Scientist: What are the two sequences?

Colleague: The target is a GCN5-like N-acetyltransferase from Burkholderiales, possibly one domain of it; the binder is a nanobody. Both are numbered sequentially along the chain shown, not by an antibody scheme.
Target: MATCCDVFCVLGSERERMTVLMLRPPVAADYAAVATWIPDAAACVRWAGPQLAYPFDAGALPQLLAVEHGASYALCGAHGALLGFGQYRLRQPGTAHLCRIIVAPEARGQGMGKALCRLLIDEASRATAADAVTLRVYRDNLAAYALYLELGFVPTDEEADAEALMMKLTLKA
Starting nanobody: DVQLQESGGGLVQAGGSLRLSCAASGSISDFTWLGWWRQAPGKEREFVARILLTGYTKLADSVKGRFTISIDSAENTLALQMNRLKPEDTAVYYCFALGRNDYWGQGTQVTVSS

Folding the sequences together gives this model.
Amino acid sequence: MATCCDVFCVLGSERERMTVLMLRPPVAADYAAVATWIPDAAACVRWAGPQLAYPFDAGALPQLLAVEHGASYALCGAHGALLGFGQYRLRQPGTAHLCRIIVAPEARGQGMGKALCRLLIDEASRATAADAVTLRVYRDNLAAYALYLELGFVPTDEEADAEALMMKLTLKA
Amino acid sequence: DVQLQESGGGLVQAGGSLRLSCAASGSISDFTWLGWWRQAPGKEREFVARILLTGYTKLADSVKGRFTISIDSAENTLALQMNRLKPEDTAVYYCFALGRNDYWGQGTQVTVSS
Repeated sequence: MATCCDVFCVLGSERERMTVLMLRPPVAADYAAVATWIPDAAACVRWAGPQLAYPFDAGALPQLLAVEHGASYALCGAHGALLGFGQYRLRQPGTAHLCRIIVAPEARGQGMGKALCRLLIDEASRATAADAVTLRVYRDNLAAYALYLELGFVPTDEEADAEALMMKLTLKA
Repeated sequence: DVQLQESGGGLVQAGGSLRLSCAASGSISDFTWLGWWRQAPGKEREFVARILLTGYTKLADSVKGRFTISIDSAENTLALQMNRLKPEDTAVYYCFALGRNDYWGQGTQVTVSS
């Protein structure tokens, strides 16, 4: 009963092997690990925005990353391995926003980013009854952009700037 | 490219039941969400139901309590169980899947006679 959603098997990009991935609320050890994934101030701004000062105390991350009308999640594998972190927050009635999405360095390139986003989309929709999901992606992050296109996100002109795009997924097409 | 194929449509008396199925040429787990839409003669295509891969569902108000949407992972199919059918449920029903693109089935006719 620790899952936010029904468990769904997600096949990784490498194999036809079934992989069980789950979201759960983060614990102190998860935040400590996530802090080690952020190597410098530039990475911190790109991951969490300019309002999170770097360097930060890993013990303060739960408070620094707290969101109203939303939640934080750890992505975990079948054996409890921490594979990623992400959040949603309600952006407006009917629309949830995904943010602070990051995959553990050792898990990158294995489909975990796509799996994390899928689970966050599902949880945000379940928790907020949203029919649309948004996120921001840096224009030069071509890999993330392509991944979001694969999930059905499309770029919008809303809140775009020189460095980043807003992308939107409609769940009621 | 992905192909979706509906089955299970037909003629049924009001109050009856039908089960629609949608088979996909690729793995259903590769999509972001799946659903059913319908189009009655002379009307716009309208949303019926969607299911997220975690099993969370949403149904149109007009079908809540009567229709159930599900995924059968073993058969790689999307299903729509339609109970207590009414003449106003008469329509062509379309399977829909969202991934990189919008994917639509060819549609299957459901006719509910009074």
Every outcome we discuss is a prediction drawn from modelled complexes of the two proteins, not a measurement.

Scientist: Where does the nanobody sit on the target?

Colleague: On a mixed patch. Target helices supply Arg118, Ile121, Asp122, Ser125, Arg126, Leu149, Glu150 and Leu151. Strand residues Leu169 and Thr170 lead into a loop of Leu171, Lys172 and Ala173, and Asp131 lies in another loop. In the starting model, binder Arg50 and Lys58 form salt bridges with target Asp131, binder Trp33 covers target Leu171, and binder Arg100 lies along target Leu149 and Glu150.

Scientist: Take p.Leu53Asn, in CDR2. How does it fare?

Colleague: It is computed to be strongly unfavorable, so the start remains the best design so far. Leu53 only grazes target Phe8, Arg118 and Asp122. With asparagine, the model no longer places the nanobody reliably, so there are no new contacts to read. Perhaps a polar side chain gives up greasy surface that is useful here.

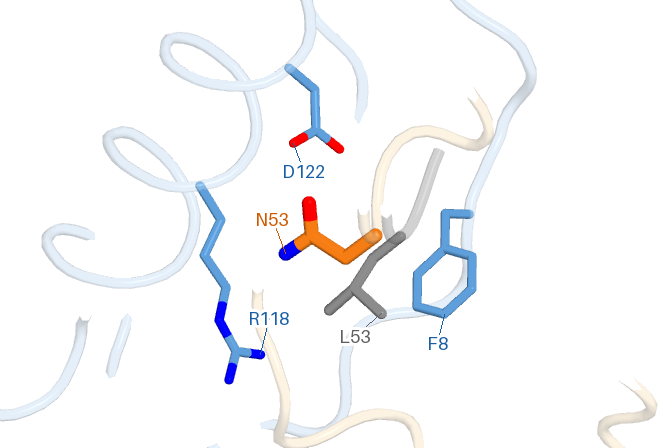
Close-up of p.Leu53Asn laid onto the earlier design's pose, with the old side chain gray, the new one orange, and target Phe8, Arg118 and Asp122 blue. In every panel, a dashed line is a polar contact in that particular model; the discussion ignores those that don't recur across predictions.

Scientist: And p.Tyr56His, also in CDR2?

Colleague: Strongly unfavorable again, by computation, and it is not carried forward. Tyr56 lies against target Arg126. Histidine leaves no dependable placement. It is a smaller ring that can carry positive charge, which probably suits a neighboring arginine less well than tyrosine does.

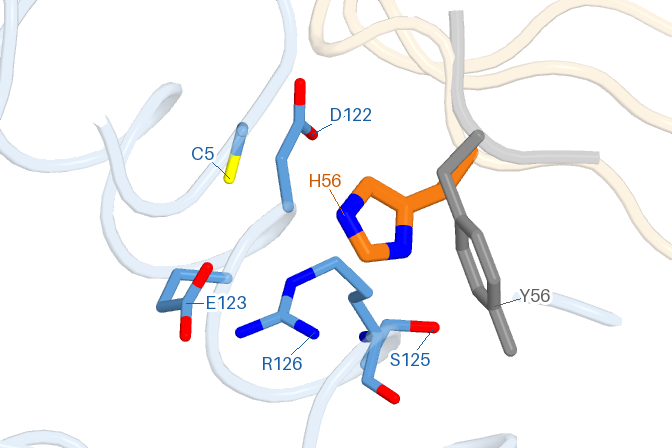
Close-up of p.Tyr56His laid onto the earlier design's pose, with target Cys5, Asp122, Glu123, Ser125 and Arg126.

Scientist: Next is a double mutant, p.Leu52Lys with p.Leu53Tyr. What does the pair do?

Colleague: The pair is computed to be strongly unfavorable, and the start stands. Leu52 rests on target Asp122, while Leu53 makes only its light touches. A lysine near an aspartate might look attractive, yet the modelled placement is lost. With both residues changed at once, neither can be singled out.

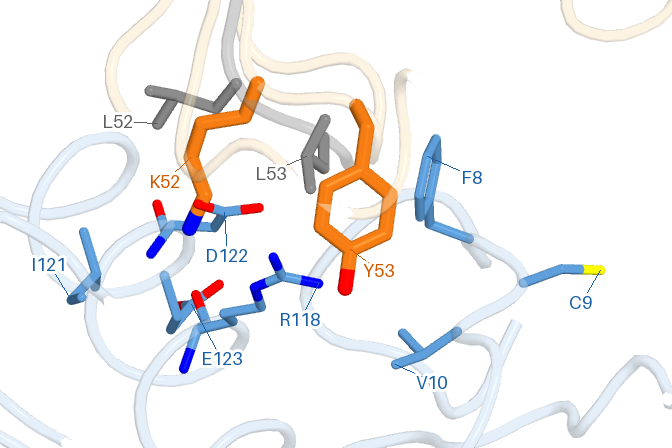
Close-up of p.Leu52Lys and p.Leu53Tyr laid onto the earlier design's pose, with target Phe8, Cys9, Val10, Arg118, Ile121, Asp122 and Glu123.

Scientist: What about p.Ser29Thr in CDR1 together with p.Leu52Arg in CDR2?

Colleague: This mutant, too, is computed to be strongly unfavorable and is dropped. Ser29 reaches target Arg118 through a backbone hydrogen bond, and Leu52 covers target Asp122. Neither contact can be traced afterwards, because the pose is unreliable. Arginine's charge opposite Asp122 is evidently not enough to rescue the pair, but the model doesn't say which swap does the harm.

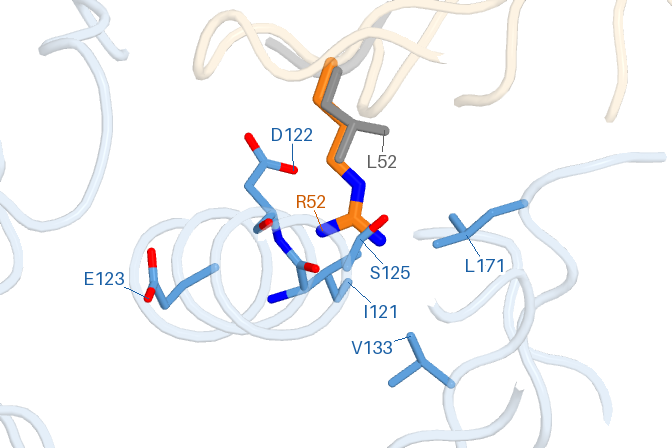
Close-up of p.Leu52Arg laid onto the earlier design's pose, with target Ile121, Asp122, Glu123, Ser125, Val133 and Leu171.

Scientist: Then two CDR1 swaps at once, p.Ser29Phe and p.Thr32Ser?

Colleague: Computed to be strongly unfavorable, so nothing changes in the best design so far. Before the swaps, Ser29 has its backbone bond to target Arg118. Thr32 uses its side chain to hydrogen-bond the backbone of target Leu151 and also touches target Leu169. Serine keeps the hydroxyl but loses a methyl group, and phenylalanine is far bulkier than serine. Either could matter; the unreliable pose leaves that open.

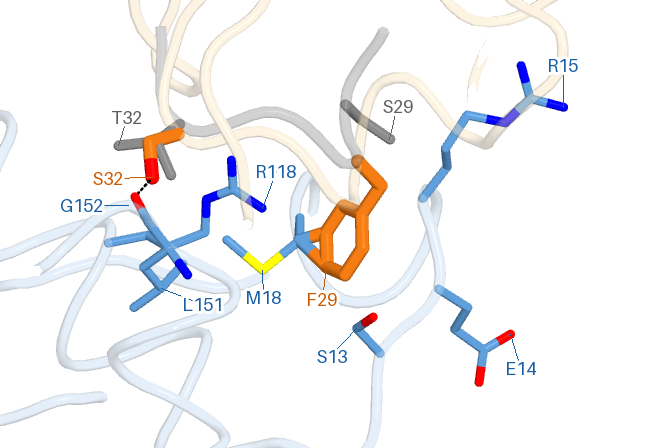
Close-up of p.Ser29Phe and p.Thr32Ser, with target Ser13, Glu14, Arg15, Met18, Arg118, Leu151 and Gly152.

Scientist: Moving to CDR3, what does p.Gly99Ser do?

Colleague: It is computed to be favorable and becomes the best design so far. The contacts don't explain why. Residue 99 keeps its backbone-to-backbone hydrogen bond with target Gly152, the serine side chain adds no listed contact, and neighboring Leu98 even loses its hold on that same glycine.

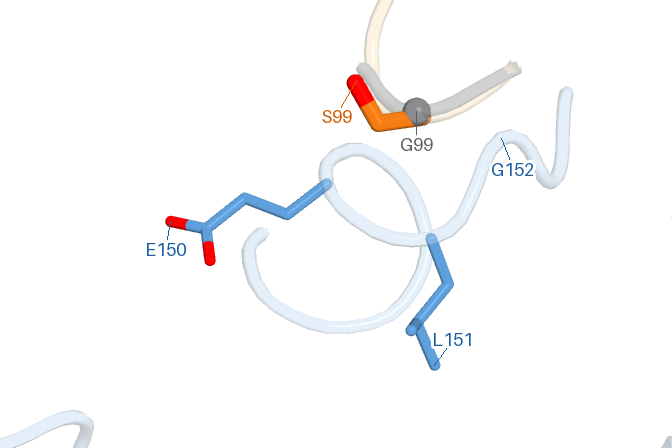
Close-up of p.Gly99Ser, with target Glu150, Leu151 and Gly152.

Scientist: With Ser99 in place, how does p.Trp33Ile in CDR1 come out?

Colleague: The prediction is unfavorable, though not drastically so, and Trp33 stays. Its side chain hydrogen-bonds the backbone of target Thr170 and spreads over target Leu171, Lys172 and Ala173. Isoleucine keeps only Leu171. Elsewhere, binder Phe47 leaves target Lys172 and binder Arg50 loses its hydrogen bond to target Ser125. Binder Lys58 also moves away from the like charge of Lys172, which doesn't make up the difference. The likely reason is that isoleucine is smaller and has no side-chain group for hydrogen bonding.

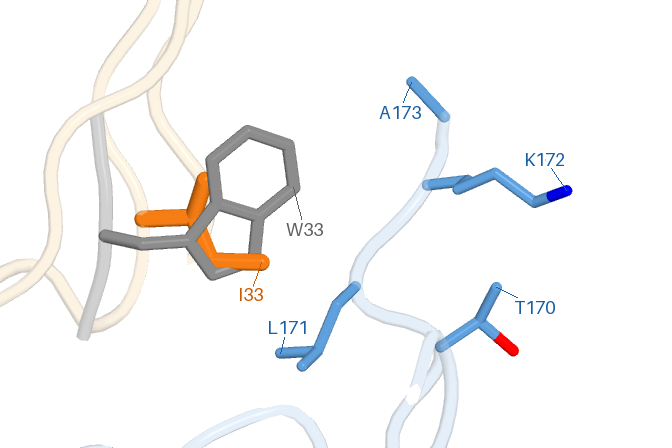
Close-up of p.Trp33Ile, with target Thr170, Leu171, Lys172 and Ala173.

Scientist: How about p.Ser27Thr in CDR1 with p.Leu52Ile in CDR2?

Colleague: As a pair they are computed to be strongly unfavorable, and they go no further. Ser27 has no lasting contact with the target, whereas Leu52 lies on target Asp122. That makes position 52 the more natural suspect, but only a suspect, since the two swaps come together. Isoleucine is as greasy as leucine, so loss of hydrophobicity can't be the explanation.

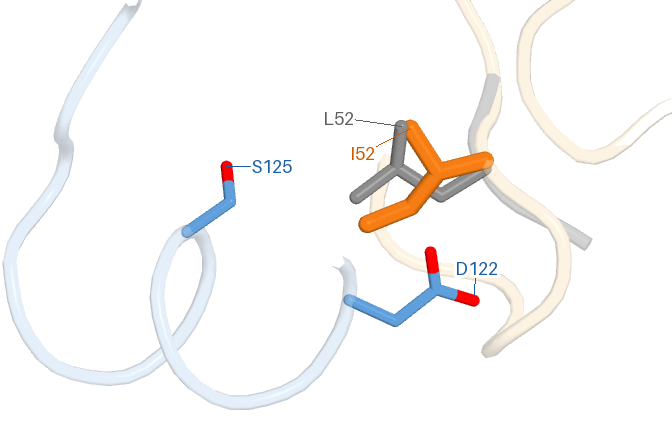
Close-up of p.Leu52Ile laid onto the earlier design's pose, with target Asp122 and Ser125.

Scientist: Back to CDR3: p.Leu98Arg?

Colleague: That swap is computed to be favorable, and the best design so far now carries Arg98 along with Ser99. Leu98 merely skims target Leu151, Gly152, Leu169 and Thr170. Arg98 hydrogen-bonds the backbone of target Thr170 and Lys172, and Thr170's side chain as well. Binder Trp104 also settles against target Ala173, while binder Phe47 gives up Lys172. Arginine is long and rich in hydrogen-bonding groups, which probably suits the exposed polar backbone here.

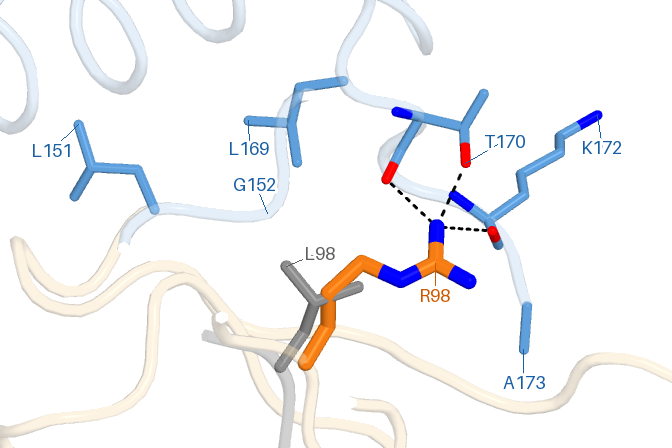
Close-up of p.Leu98Arg, with target Leu151, Gly152, Leu169, Thr170, Lys172 and Ala173.

Scientist: Position 53 again, this time p.Leu53Ala?

Colleague: It is computed to be unfavorable, so Leu53 is retained. The leucine lightly touches target Met18, Arg118 and Asp122. Alanine gains a backbone hydrogen bond to Asp122, but binder Arg98 loses its bond to the backbone of target Lys172. Alanine's small side chain presumably offers too little surface.

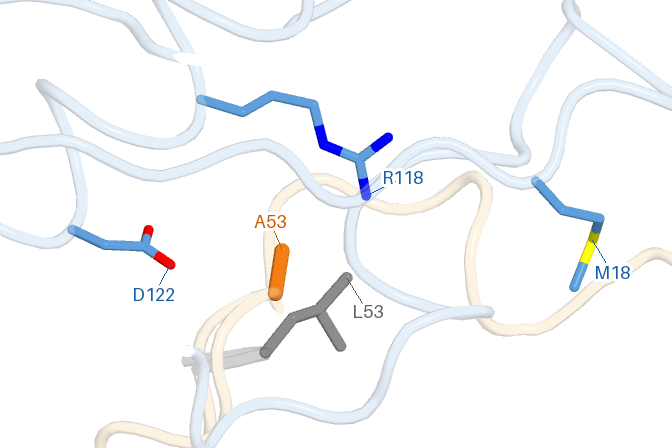
Close-up of p.Leu53Ala, with target Met18, Arg118 and Asp122.

Scientist: What if p.Leu53Ile is combined with p.Ser99Gly, which restores the original glycine?

Colleague: Together they are computed to be favorable, and this mutant becomes the best design so far, with Ile53, Arg98 and Gly99. Ile53 now lies firmly on target Arg118. Around it, binder Trp33 reaches target Thr170, Leu52 reaches target Ile121 and Thr54 reaches Arg118. There are costs: Gly99 keeps only slight contact near target Gly152 without the backbone bond, Arg50 loses Ser125, and Thr54 loses its backbone bond to Asp122. The new CDR2 contacts suggest that a branched, greasy side chain suits position 53, but the credit can't be divided between the swaps.

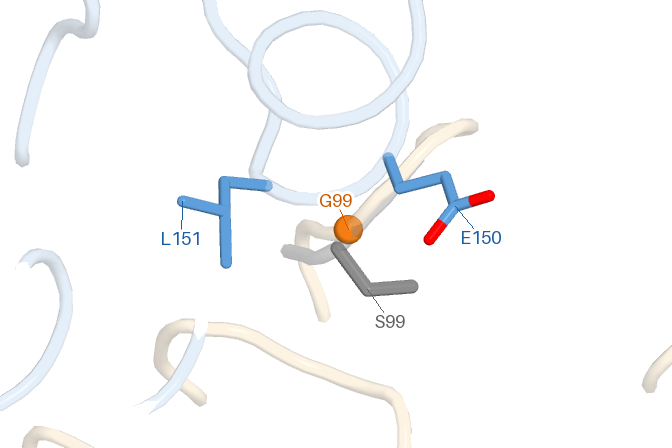
Close-up of p.Ser99Gly, with target Glu150 and Leu151.

Scientist: Does CDR1 tolerate p.Ser29Tyr with p.Thr32Met?

Colleague: No: the pair is computed to be strongly unfavorable, and both original residues stay. Ser29 has its backbone bond to target Arg118, and Thr32's side chain bonds to the backbone of target Leu151. After the swaps, the placement can't be trusted. Methionine lacks threonine's hydroxyl, which may contribute, but tyrosine's added bulk at 29 arrives at the same time.

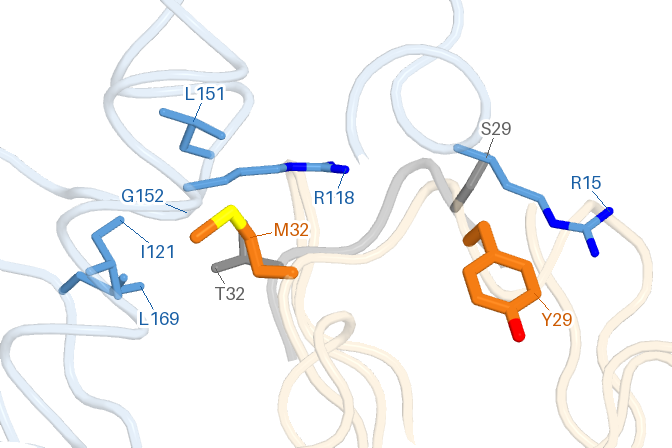
Close-up of p.Ser29Tyr and p.Thr32Met, with target Arg15, Arg118, Ile121, Leu151, Gly152 and Leu169.

Scientist: And p.Gly55Thr, in CDR2?

Colleague: Unfavorable, according to the computation, so Gly55 remains. The glycine just brushes target Asp122 and Arg126; threonine holds no lasting contact at all. Nearby, binder Leu52 loses target Ile121, and Tyr56 loses a backbone hydrogen bond to Asp122. Threonine's extra bulk possibly disturbs this close-fitting loop.

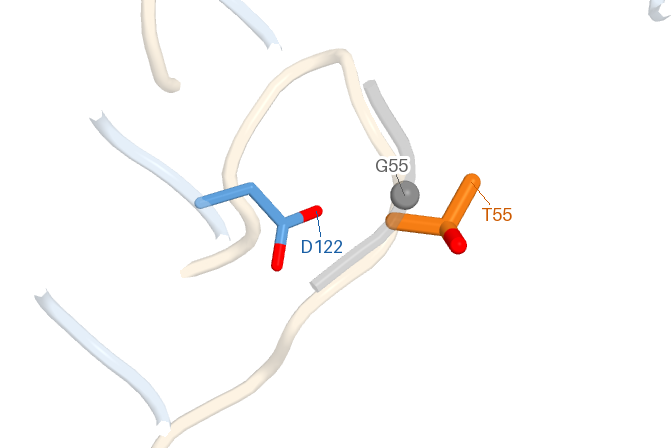
Close-up of p.Gly55Thr, with target Asp122.

Scientist: What happens on reverting position 98, p.Arg98Leu?

Colleague: The reversion is computed to be strongly unfavorable, and Arg98 is kept. The arginine hydrogen-bonds the backbone of target Thr170 and Lys172 and the Thr170 side chain, and it lies along target Leu169. Leucine has only target Gly152 to rest on. Binder Tyr56 also loses its backbone bond to Asp122, and Trp104 loses Ala173. Since leucine can't form side-chain hydrogen bonds, their loss is the likely reason.

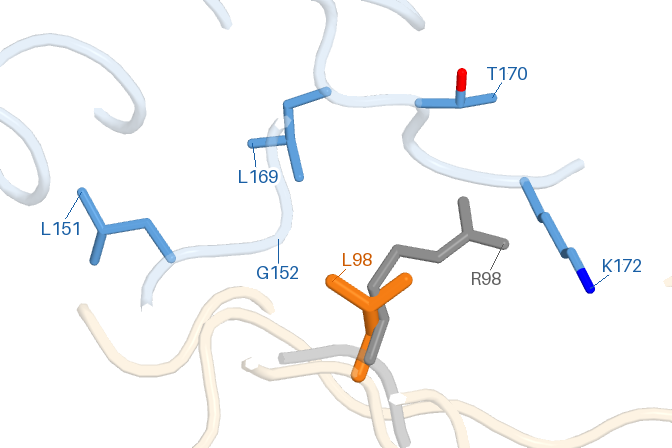
Close-up of p.Arg98Leu, with target Leu151, Gly152, Leu169, Thr170 and Lys172.

Scientist: Would p.Trp33Leu do any better than isoleucine did?

Colleague: It doesn't; this swap is computed to be strongly unfavorable, and Trp33 stays. Tryptophan bonds to the backbone of target Thr170 and covers Thr170, Leu171, Lys172 and Ala173. Leucine retains only Leu171, and the whole pose shifts. Arg50 regains Ser125, but Leu52 loses Ile121, Thr54 loses Arg118 and Tyr56 loses its backbone bond to Asp122. As with isoleucine, the side chain is probably too small and can't hydrogen-bond.

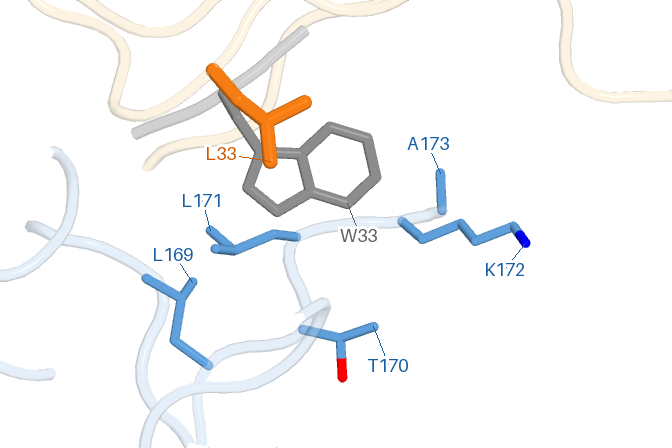
Close-up of p.Trp33Leu, with target Leu169, Thr170, Leu171, Lys172 and Ala173.

Scientist: And an aromatic at 52, p.Leu52Phe?

Colleague: This one is computed to be strongly unfavorable, so Leu52 remains. In the best design so far it touches target Ile121, Asp122 and Leu171. Phenylalanine is still greasy, yet the model loses its confident placement. Its larger ring may not fit, though the contacts can't confirm that.

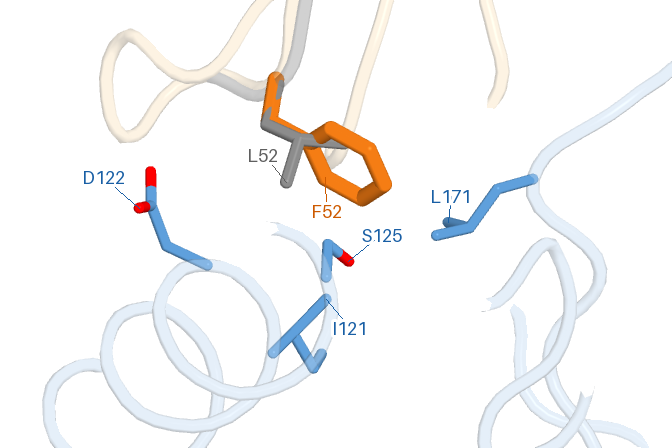
Close-up of p.Leu52Phe laid onto the earlier design's pose, with target Ile121, Asp122, Ser125 and Leu171.

Scientist: So which design comes out on top overall?

Colleague: The mutant with Ile53, Arg98 and the original Gly99. It differs from the start by p.Leu53Ile and p.Leu98Arg, and it is computed to be strongly favorable against that start, with a confidently modelled interface.
Final nanobody: DVQLQESGGGLVQAGGSLRLSCAASGSISDFTWLGWWRQAPGKEREFVARILITGYTKLADSVKGRFTISIDSAENTLALQMNRLKPEDTAVYYCFARGRNDYWGQGTQVTVSS

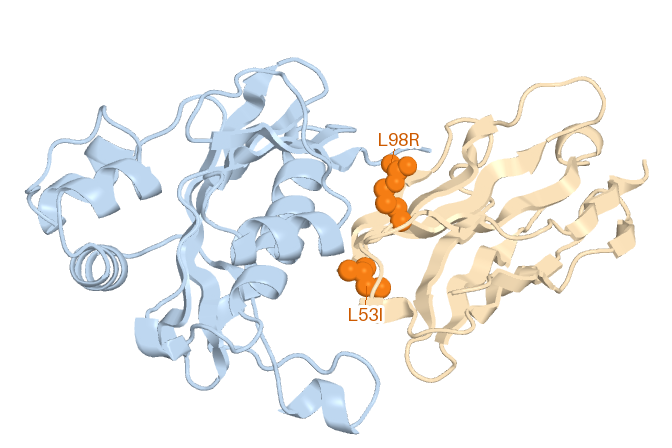
The whole final complex, with the target pale blue, the binder pale orange, and the side chains that differ from the start as orange spheres.

Scientist: What does this target want from a binder?

Colleague: The predictions favor a large aromatic that can hydrogen-bond at 33, over the target's Thr170 to Ala173 stretch; isoleucine and leucine both fall short. They favor arginine at 98, where the swap and its reversion agree. At 53 they lean toward a branched, greasy residue: asparagine and alanine are unfavorable alone, while isoleucine's gain comes alongside p.Ser99Gly.

Scientist: And what should a designer avoid?

Colleague: Disturbing Leu52, above all. Phenylalanine fails there alone, and lysine, arginine and isoleucine fail in pairs, so neither charge nor greasiness by itself is enough. Tyr56 is better kept than made histidine, and Gly55 better left small. Ser29 and Thr32 look sensitive, but every mutant there carries a second swap, so their separate roles are unsettled. Position 99 is unsettled too: serine helps at first, yet glycine returns in a favorable pair. Arg50 and Lys58, facing target Asp131, and Arg100, beside Leu149 and Glu150, are never varied; keeping them is sensible because of their modelled contacts, not because of any tested swap.